# Designing a nanobody against an Anaerococcus DNA-packaging protein

Target sequence, possibly a single domain of the protein: MKNAEKIDSLTTLVKQREGILNSVQDEYIKAIVEGVIKELEKQHGISVNLDDMDIFMLIVDMASFRYSNRDSIEGFPKHLEYRLRNFYINKSNDIEGE

Starting nanobody: QVQLQESGGGLVQAGGSLRLSCAASGSISSNDTMGWYRQAPGKQRELVAVILGDFTMYADSVKGRFTISRDNAKNTVYLQMDSLRPEDTAVYYCNAGIVRGGYYEYWGQGTQVTVSS

Predicted complex (target, then binder):
């Protein structure tokens, strides 16, 4: 299953970036990954294609941030916001070319 | 702070091979993302390959021809490019993404790869 394998890869990469060596939080981290995907689709109108390397790595970074800041209500760091805005611009207005 | 320096670009005939290197100075770990982007004249910069720990991912246009690897002892990332085609002609940039203490992104200066038919 192509998408199931990619969700597992995303979960593993979040663990790797956060230095998590055990599987105790795997279902929690998977839920964060799935939540980020839903956020991109529902709140930002992005059709998530997990074969797109840019969106794949954006999801890893967003989920890693959510995991590290799970007790916070603050928004994403500015760099991640810039990457997200680039998807908006590219998706809805190719004239600018970003 | 991290500085990235690419090398290994040049002129090569179609079907040939090149190996790009990206030496990193400063604090980089295997938990940090490193990757290669490329930009052809008049085109947007595109992600070609990424490595994070043992994980690798490639753009469809280069799968089976390009291989990214990392030597952690030397803080160096490589891009082995085989079966090169004229459409691979571009400036290739090394990139590093670091998540410790915030989020930081670093870019090299780029190295030109030209594939003649």
């Amino acid at each position: 299953m192509k998408n199931a394998e990619k969700i597992d890869s995303l979960t593993t990469l979040v663990k790797q970036r956060e230095g998590i060596l055990n599987s105790v939080q795997d279902e929690y981290i998977k839920a964060i990954v799935e939540g980020v995907i839903k956020e991109l689709e529902k709140q930002h109108g992005i059709s998530v294609n997990l074969d797109d390397m840019d969106i794949f790595m954006l999801i890893v970074d967003m989920a890693s941030f959510r995991y590290s800041n799970r007790d916070s209500i603050e928004g994403f760091p500015k760099h991640l916001e810039y990457r997200l805005r680039n998807f908006y611009i590219n998706k809805s207005n190719d004239i600018e070319g970003e | 702070q991290v500085q990235l320096q690419e090398s290994g670009g040049g002129l090569v005939q179609a079907g040939g091979s090149l190996r790009l290197s990206c030496a990193a100075s400063g604090s980089i770990s295997s938990n940090d993302t490193m990757g290669w982007y490329r930009q052809a004249p008049g085109k947007q910069r595109e992600l070609v390959a990424v490595i994070l720990g043992d994980f690798t991912m490639y753009a469809d246009s280069v799968k089976g021809r390009f291989t990214i690897s990392r030597d952690n002892a030397k803080n160096t990332v490589y891009l082995q490019m085989d079966s090169l085609r004229p459409e691979d002609t571009a400036v290739y940039y090394c990139n590093a993404g670091i998540v410790r203490g915030g989020y930081y992104e670093y870019w090299g200066q780029g190295t030109q790869v030209t594939v003649s038919s």

The target site is mostly helical. It offers hydrophobic side chains (Leu13, Met53, Phe56, Met57, Val60) alongside polar and charged ones (Gln16, Arg17, Asp54, Asp61, His79, Arg83). Numbering is sequential along each chain, with no antibody scheme, and substitutions always refer to the binder. All structures and binding changes here come from computation, not from experiment.

## The binding loops and the helical face

Problem: What do Y103K and E105Q, both in CDR3, do to the starting design?

Solution: The pair is predicted to be deleterious. Binder Tyr103 lies against target Asp61, His79 and Leu80 and hydrogen-bonds to Arg83, while binder Glu105 touches His79. The variant cannot be placed reliably, so its contacts are unknown and neither substitution can be singled out.

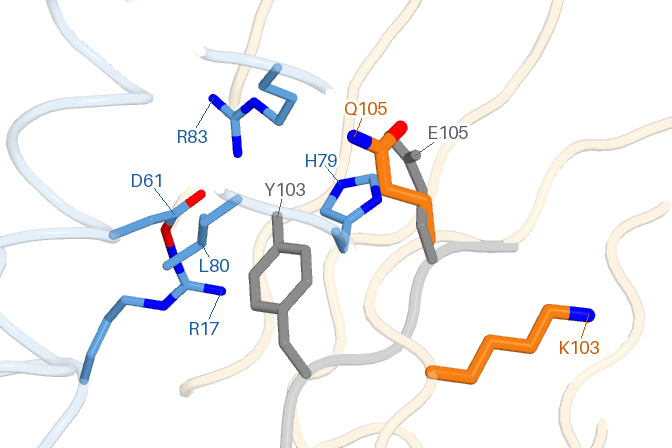
Y103K and E105Q laid onto the earlier pose near target Asp61, His79 and Arg83, with old side chains gray, new ones orange and target residues blue. Dashes in these pictures mark polar contacts in a single prediction; some don't hold up in repeat predictions, and the text doesn't count them.

Problem: How does the starting design respond to T33W in CDR1 with L52F in CDR2?

Solution: The modelled interface improves greatly, and this becomes the running best. Binder Thr33 hydrogen-bonds to target Arg17, whereas Trp33 covers Leu13, Phe56, Met57 and Val60 and hydrogen-bonds to Asp61. Binder Phe52, like the leucine, rests on target Leu13 and Arg17. The pose shifts: binder Asp32 gains a salt bridge to Arg17, while Gly97 and Tyr103 lose their hydrogen bonds to the target. Larger rings probably bury more hydrophobic surface, though their separate contributions are unknown.

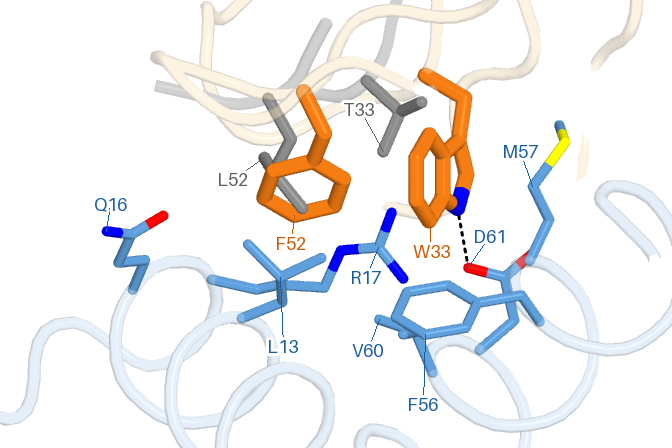
T33W and L52F with target Leu13, Arg17, Phe56, Met57, Val60 and Asp61.

Problem: What follows from N31Q in CDR1 and V50S in CDR2?

Solution: A strongly deleterious effect is predicted. Binder Asn31 hydrogen-bonds to the backbone of target Gln16 and, through its own backbone, to Arg17; binder Val50 sits on target Met53 and Met57. No dependable pose emerges. A longer amide may misplace a hydrogen bond, or serine may leave the methionines uncovered.

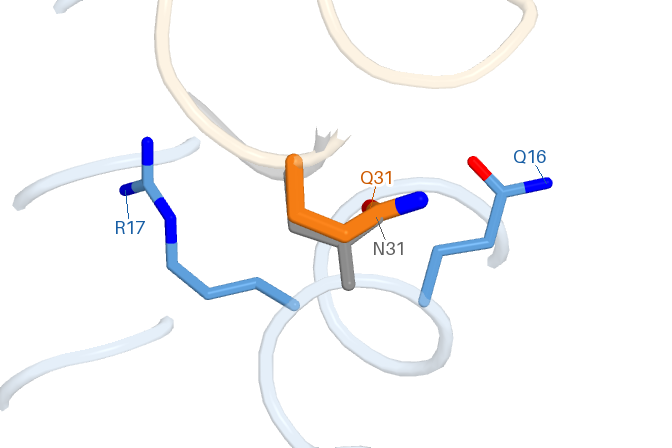
N31Q laid onto the earlier pose, beside target Gln16 and Arg17.

Problem: What happens with the neighboring CDR2 substitutions M57L and Y58M?

Solution: The modelled interface deteriorates sharply. The binder's Met57 meets target Asp51, Met53 and Phe56, while its Tyr58 only grazes Met53. The variant's placement is uncertain. Branched leucine may fit less well than flexible methionine, but losing the tyrosine could also matter.

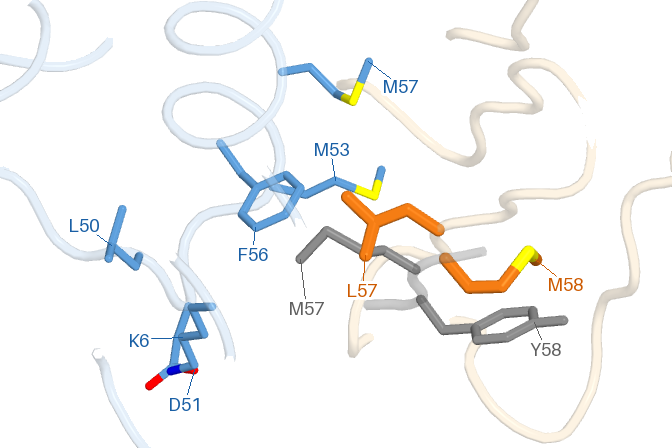
M57L and Y58M near target Asp51, Met53 and Phe56.

## CDR3 and the charged residues

Problem: What is the effect of G102L in CDR3?

Solution: It is predicted to be deleterious. Binder Gly102 brushes target His79, but leucine finds no consistent partner, and binder Asp32 loses its salt bridge to Arg17. The contacts leave the cause unclear; the loop may need glycine's flexibility.

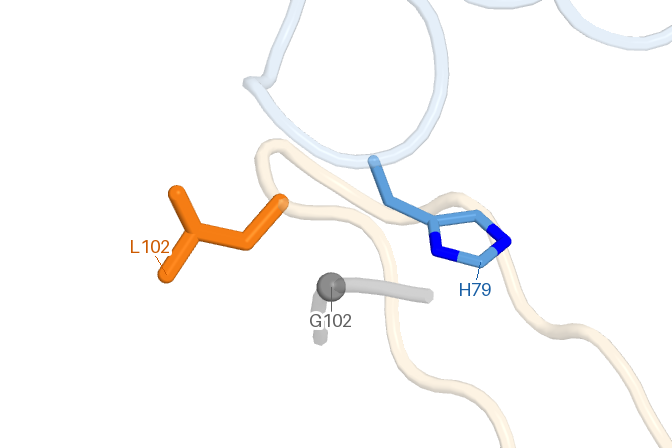
G102L near target His79.

Problem: And G97R, earlier in the same loop?

Solution: This substitution is predicted to be beneficial and joins the running best. Binder Gly97 has no steady contact, whereas arginine forms a salt bridge with target Asp54. That pairing apparently outweighs both the like charge of nearby target Arg83 and the loss of binder Asp32's bridge to Arg17.

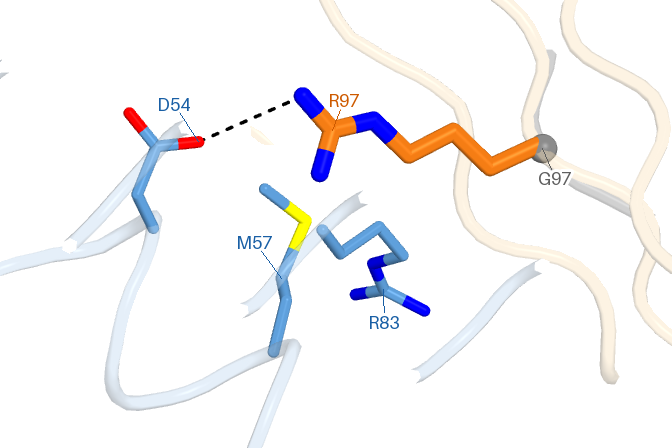
G97R with target Asp54, Met57 and Arg83.

Problem: How does F55M in CDR2 fare alongside R97Y in CDR3?

Solution: The prediction is strongly deleterious. Binder Phe55 lies on target Leu13 and Phe56, and Arg97 pairs with Asp54. The variant has no trustworthy pose. Methionine lacks the ring and tyrosine lacks the charge, so either could be responsible.

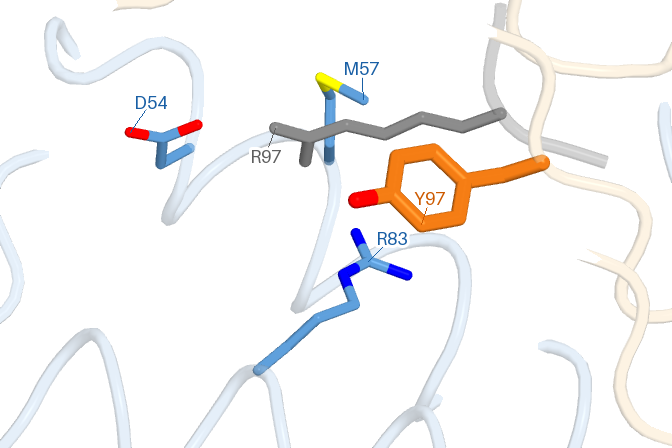
R97Y near target Asp54, Met57 and Arg83.

## The methionine patch and its surroundings

Problem: What does V50L do in CDR2?

Solution: The modelled interface deteriorates. Leucine touches target Met53 and Met57 just as valine does, but binder Trp33 loses Leu13 and Phe56, and binder Arg97 trades its Asp54 salt bridge for packing against target Met57. Leucine's shape, branching farther from the backbone, may unsettle its neighbors.

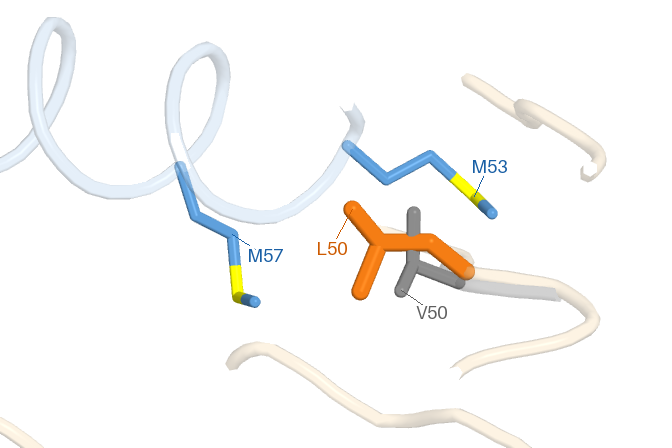
V50L with target Met53 and Met57.

Problem: What comes of V99M in CDR3?

Solution: It is predicted to be neutral, and valine stays. Binder Val99 lightly touches target Arg17, Asp61, His79 and Arg83; methionine packs against Arg17, Asp61 and Phe65. Extra nonpolar contact seems to add little in these largely polar surroundings.

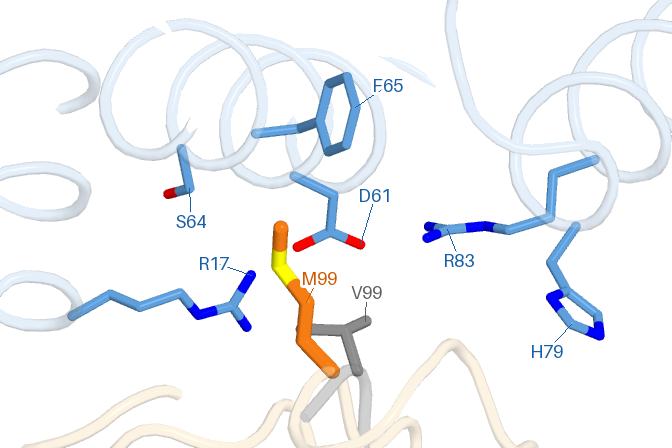
V99M among target Arg17, Asp61, Phe65, His79 and Arg83.

Problem: What results from F55D in CDR2 with Y103W in CDR3?

Solution: The pair is predicted to be highly deleterious. Binder Phe55 covers target Leu13 and Phe56, and Tyr103 leans on His79 and Arg83. The new pose is unresolved. Aspartate would suit that hydrophobic patch poorly, although tryptophan's bulk may contribute.

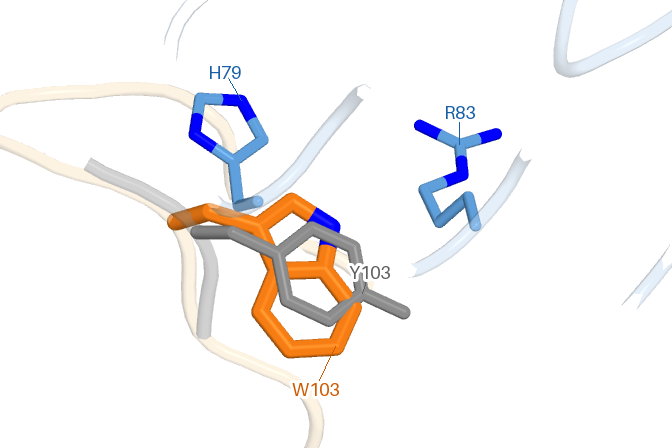
Y103W laid onto the earlier pose, near target His79 and Arg83.

Problem: How do W33I in CDR1 and V99N in CDR3 affect the design?

Solution: A large deterioration appears in the modelled interface. Binder Ile33 touches only target Arg17 and Met57, giving up tryptophan's broad coverage and its bond to Asp61. Binder Asn99 replaces valine's light contacts with hydrogen bonds to target Glu18, Ser68 and the Ser64 backbone. Among other shifts, binder Phe55 leaves Phe56 and Asn31 loses its bond to Gln16. The new polar contacts apparently cannot replace what is lost.

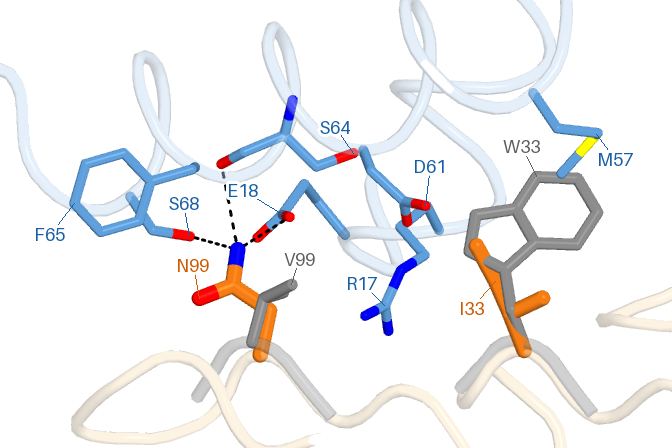
W33I and V99N, with the old binder laid onto the new pose, near target Arg17, Glu18, Met57, Asp61, Ser64 and Ser68.

Problem: What about V50Q in CDR2 and V99D in CDR3?

Solution: Together they are predicted to be very deleterious. The valines face the target's methionine pair and its Asp61 region, respectively, and no reliable pose survives their replacement. Glutamine puts a polar group against a greasy surface, while aspartate could repel Asp61.

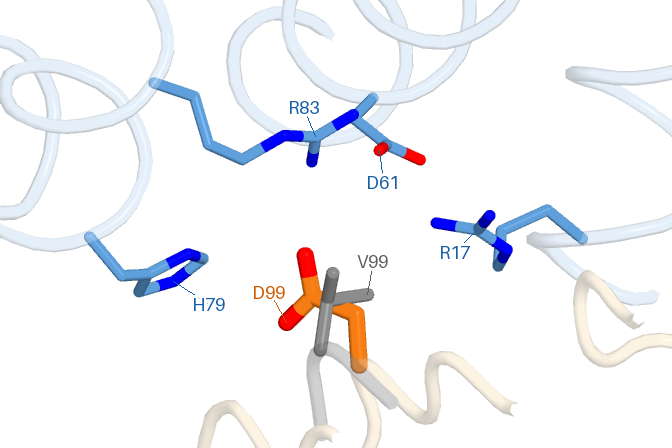
V99D near target Arg17, Asp61, His79 and Arg83.

## CDR2 and CDR3 across the two arginines

Problem: What changes with F52Y in CDR2 and R97N in CDR3?

Solution: The modelled interface deteriorates markedly. Binder Phe52 rests on target Leu13, Gln16 and Arg17; tyrosine still packs on Leu13 and Arg17, adding hydrogen bonds to Arg17 and the Leu13 backbone. However, binder Asn97 merely skims target Met57, with no salt bridge to Asp54, and Trp33 loses Phe56. The missing bridge is a plausible cause, but is not isolated.

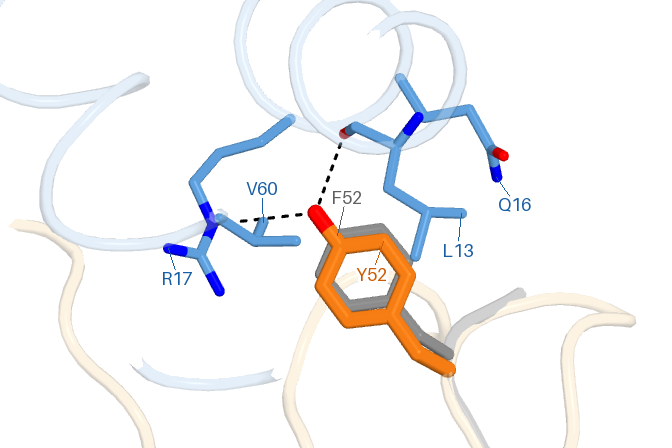
F52Y with target Leu13, Gln16 and Arg17.

Problem: What does F52D do on its own in CDR2?

Solution: It is predicted to be strongly deleterious. Binder Asp52 keeps contact with target Leu13 and forms a salt bridge with Arg17, but no longer packs on Gln16. Binder Val50 loses Met53, although Trp33, Arg97 and Val99 gain contacts. The ring's broad nonpolar face seems worth more here than a charge pair.

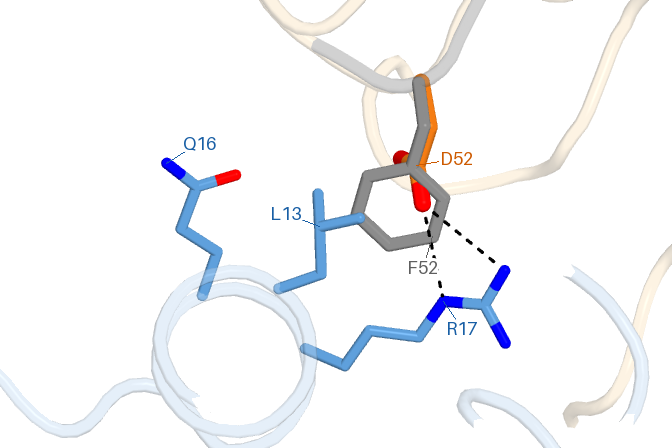
F52D with target Leu13, Gln16 and Arg17.

Problem: How does V50I in CDR2 combine with Y103K in CDR3?

Solution: The modelled interface improves, and both enter the running best. Binder Ile50 keeps valine's contacts with target Met53 and Met57. Lys103 has no steady partner, abandoning tyrosine's contacts with target His79 and Arg83, while binder Arg97 gains packing on target Met57 and Val99 on Asp61. Isoleucine may add bulk while retaining valine's branching near the backbone, which leucine lacks. Neither substitution earns sole credit, and Y103K's earlier showing with E105Q suggests that context matters.

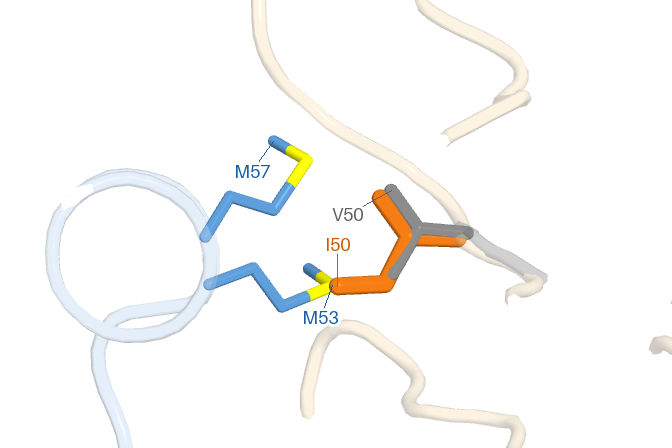
V50I with target Met53 and Met57.

Problem: What is the result of F52I in CDR2 with Y104S in CDR3?

Solution: The predicted effect is severely deleterious. Binder Ile52 keeps target Leu13 but loses Arg17, and Ser104 keeps His79 but loses tyrosine's contact with Arg83. Binder Asn31 also loses its bond to Gln16, and Trp33 slips off Leu13. Both smaller side chains probably leave too much surface uncovered.

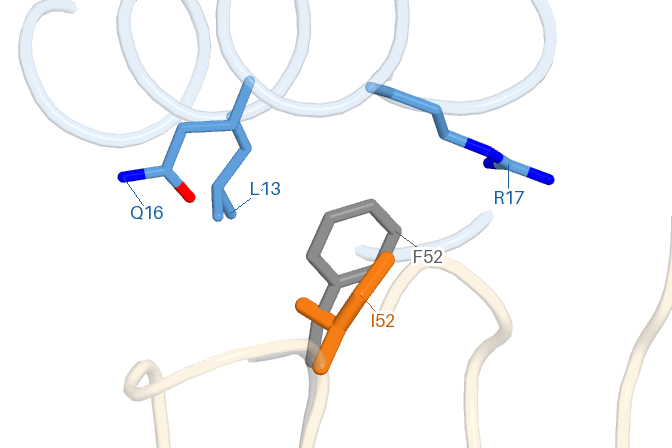
F52I with target Leu13, Gln16 and Arg17.

## The whole interface

The overall best carries T33W, V50I, L52F, G97R and Y103K. It is predicted to be far better than the start, with a confidently modelled interface.

Its sequence: QVQLQESGGGLVQAGGSLRLSCAASGSISSNDWMGWYRQAPGKQRELVAIIFGDFTMYADSVKGRFTISRDNAKNTVYLQMDSLRPEDTAVYYCNARIVRGGKYEYWGQGTQVTVSS

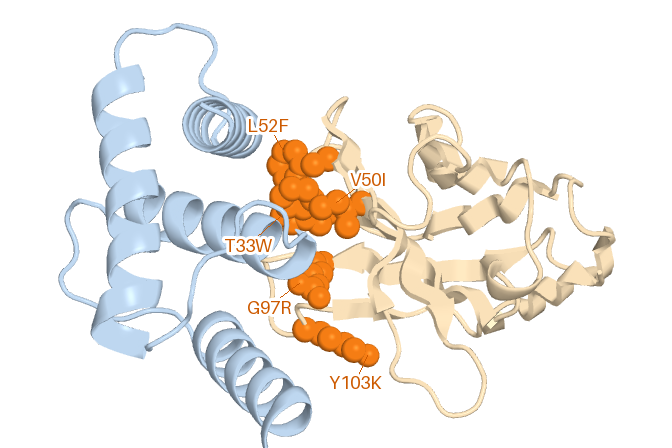
The whole final complex, with the target pale blue, the binder pale orange and side chains that differ from the start as orange spheres.

The predictions favor broad hydrophobic coverage with a few well-placed polar contacts. Binder Trp33 spans target Leu13, Phe56, Met57 and Val60 while bonding to Asp61. Phenylalanines at binder positions 52 and 55 flank Leu13, and isoleucine or valine at 50 suits the target's methionines, with binder Leu47 and Met57 also covering Met53. Around this core, the favored design has binder Asn31 bonding to the Gln16 backbone, Arg97 pairing with Asp54, and Tyr104 lying against His79 and Arg83. Position 99 accepts valine or methionine, and 103 need not touch the target.

The predictions disfavor leucine at binder positions 50 and 102, and aspartate at 52. Paired substitutions also caution, less directly, against shrinking the core aromatics, removing the charge at 97, or placing polar side chains at 50, 55 or 99.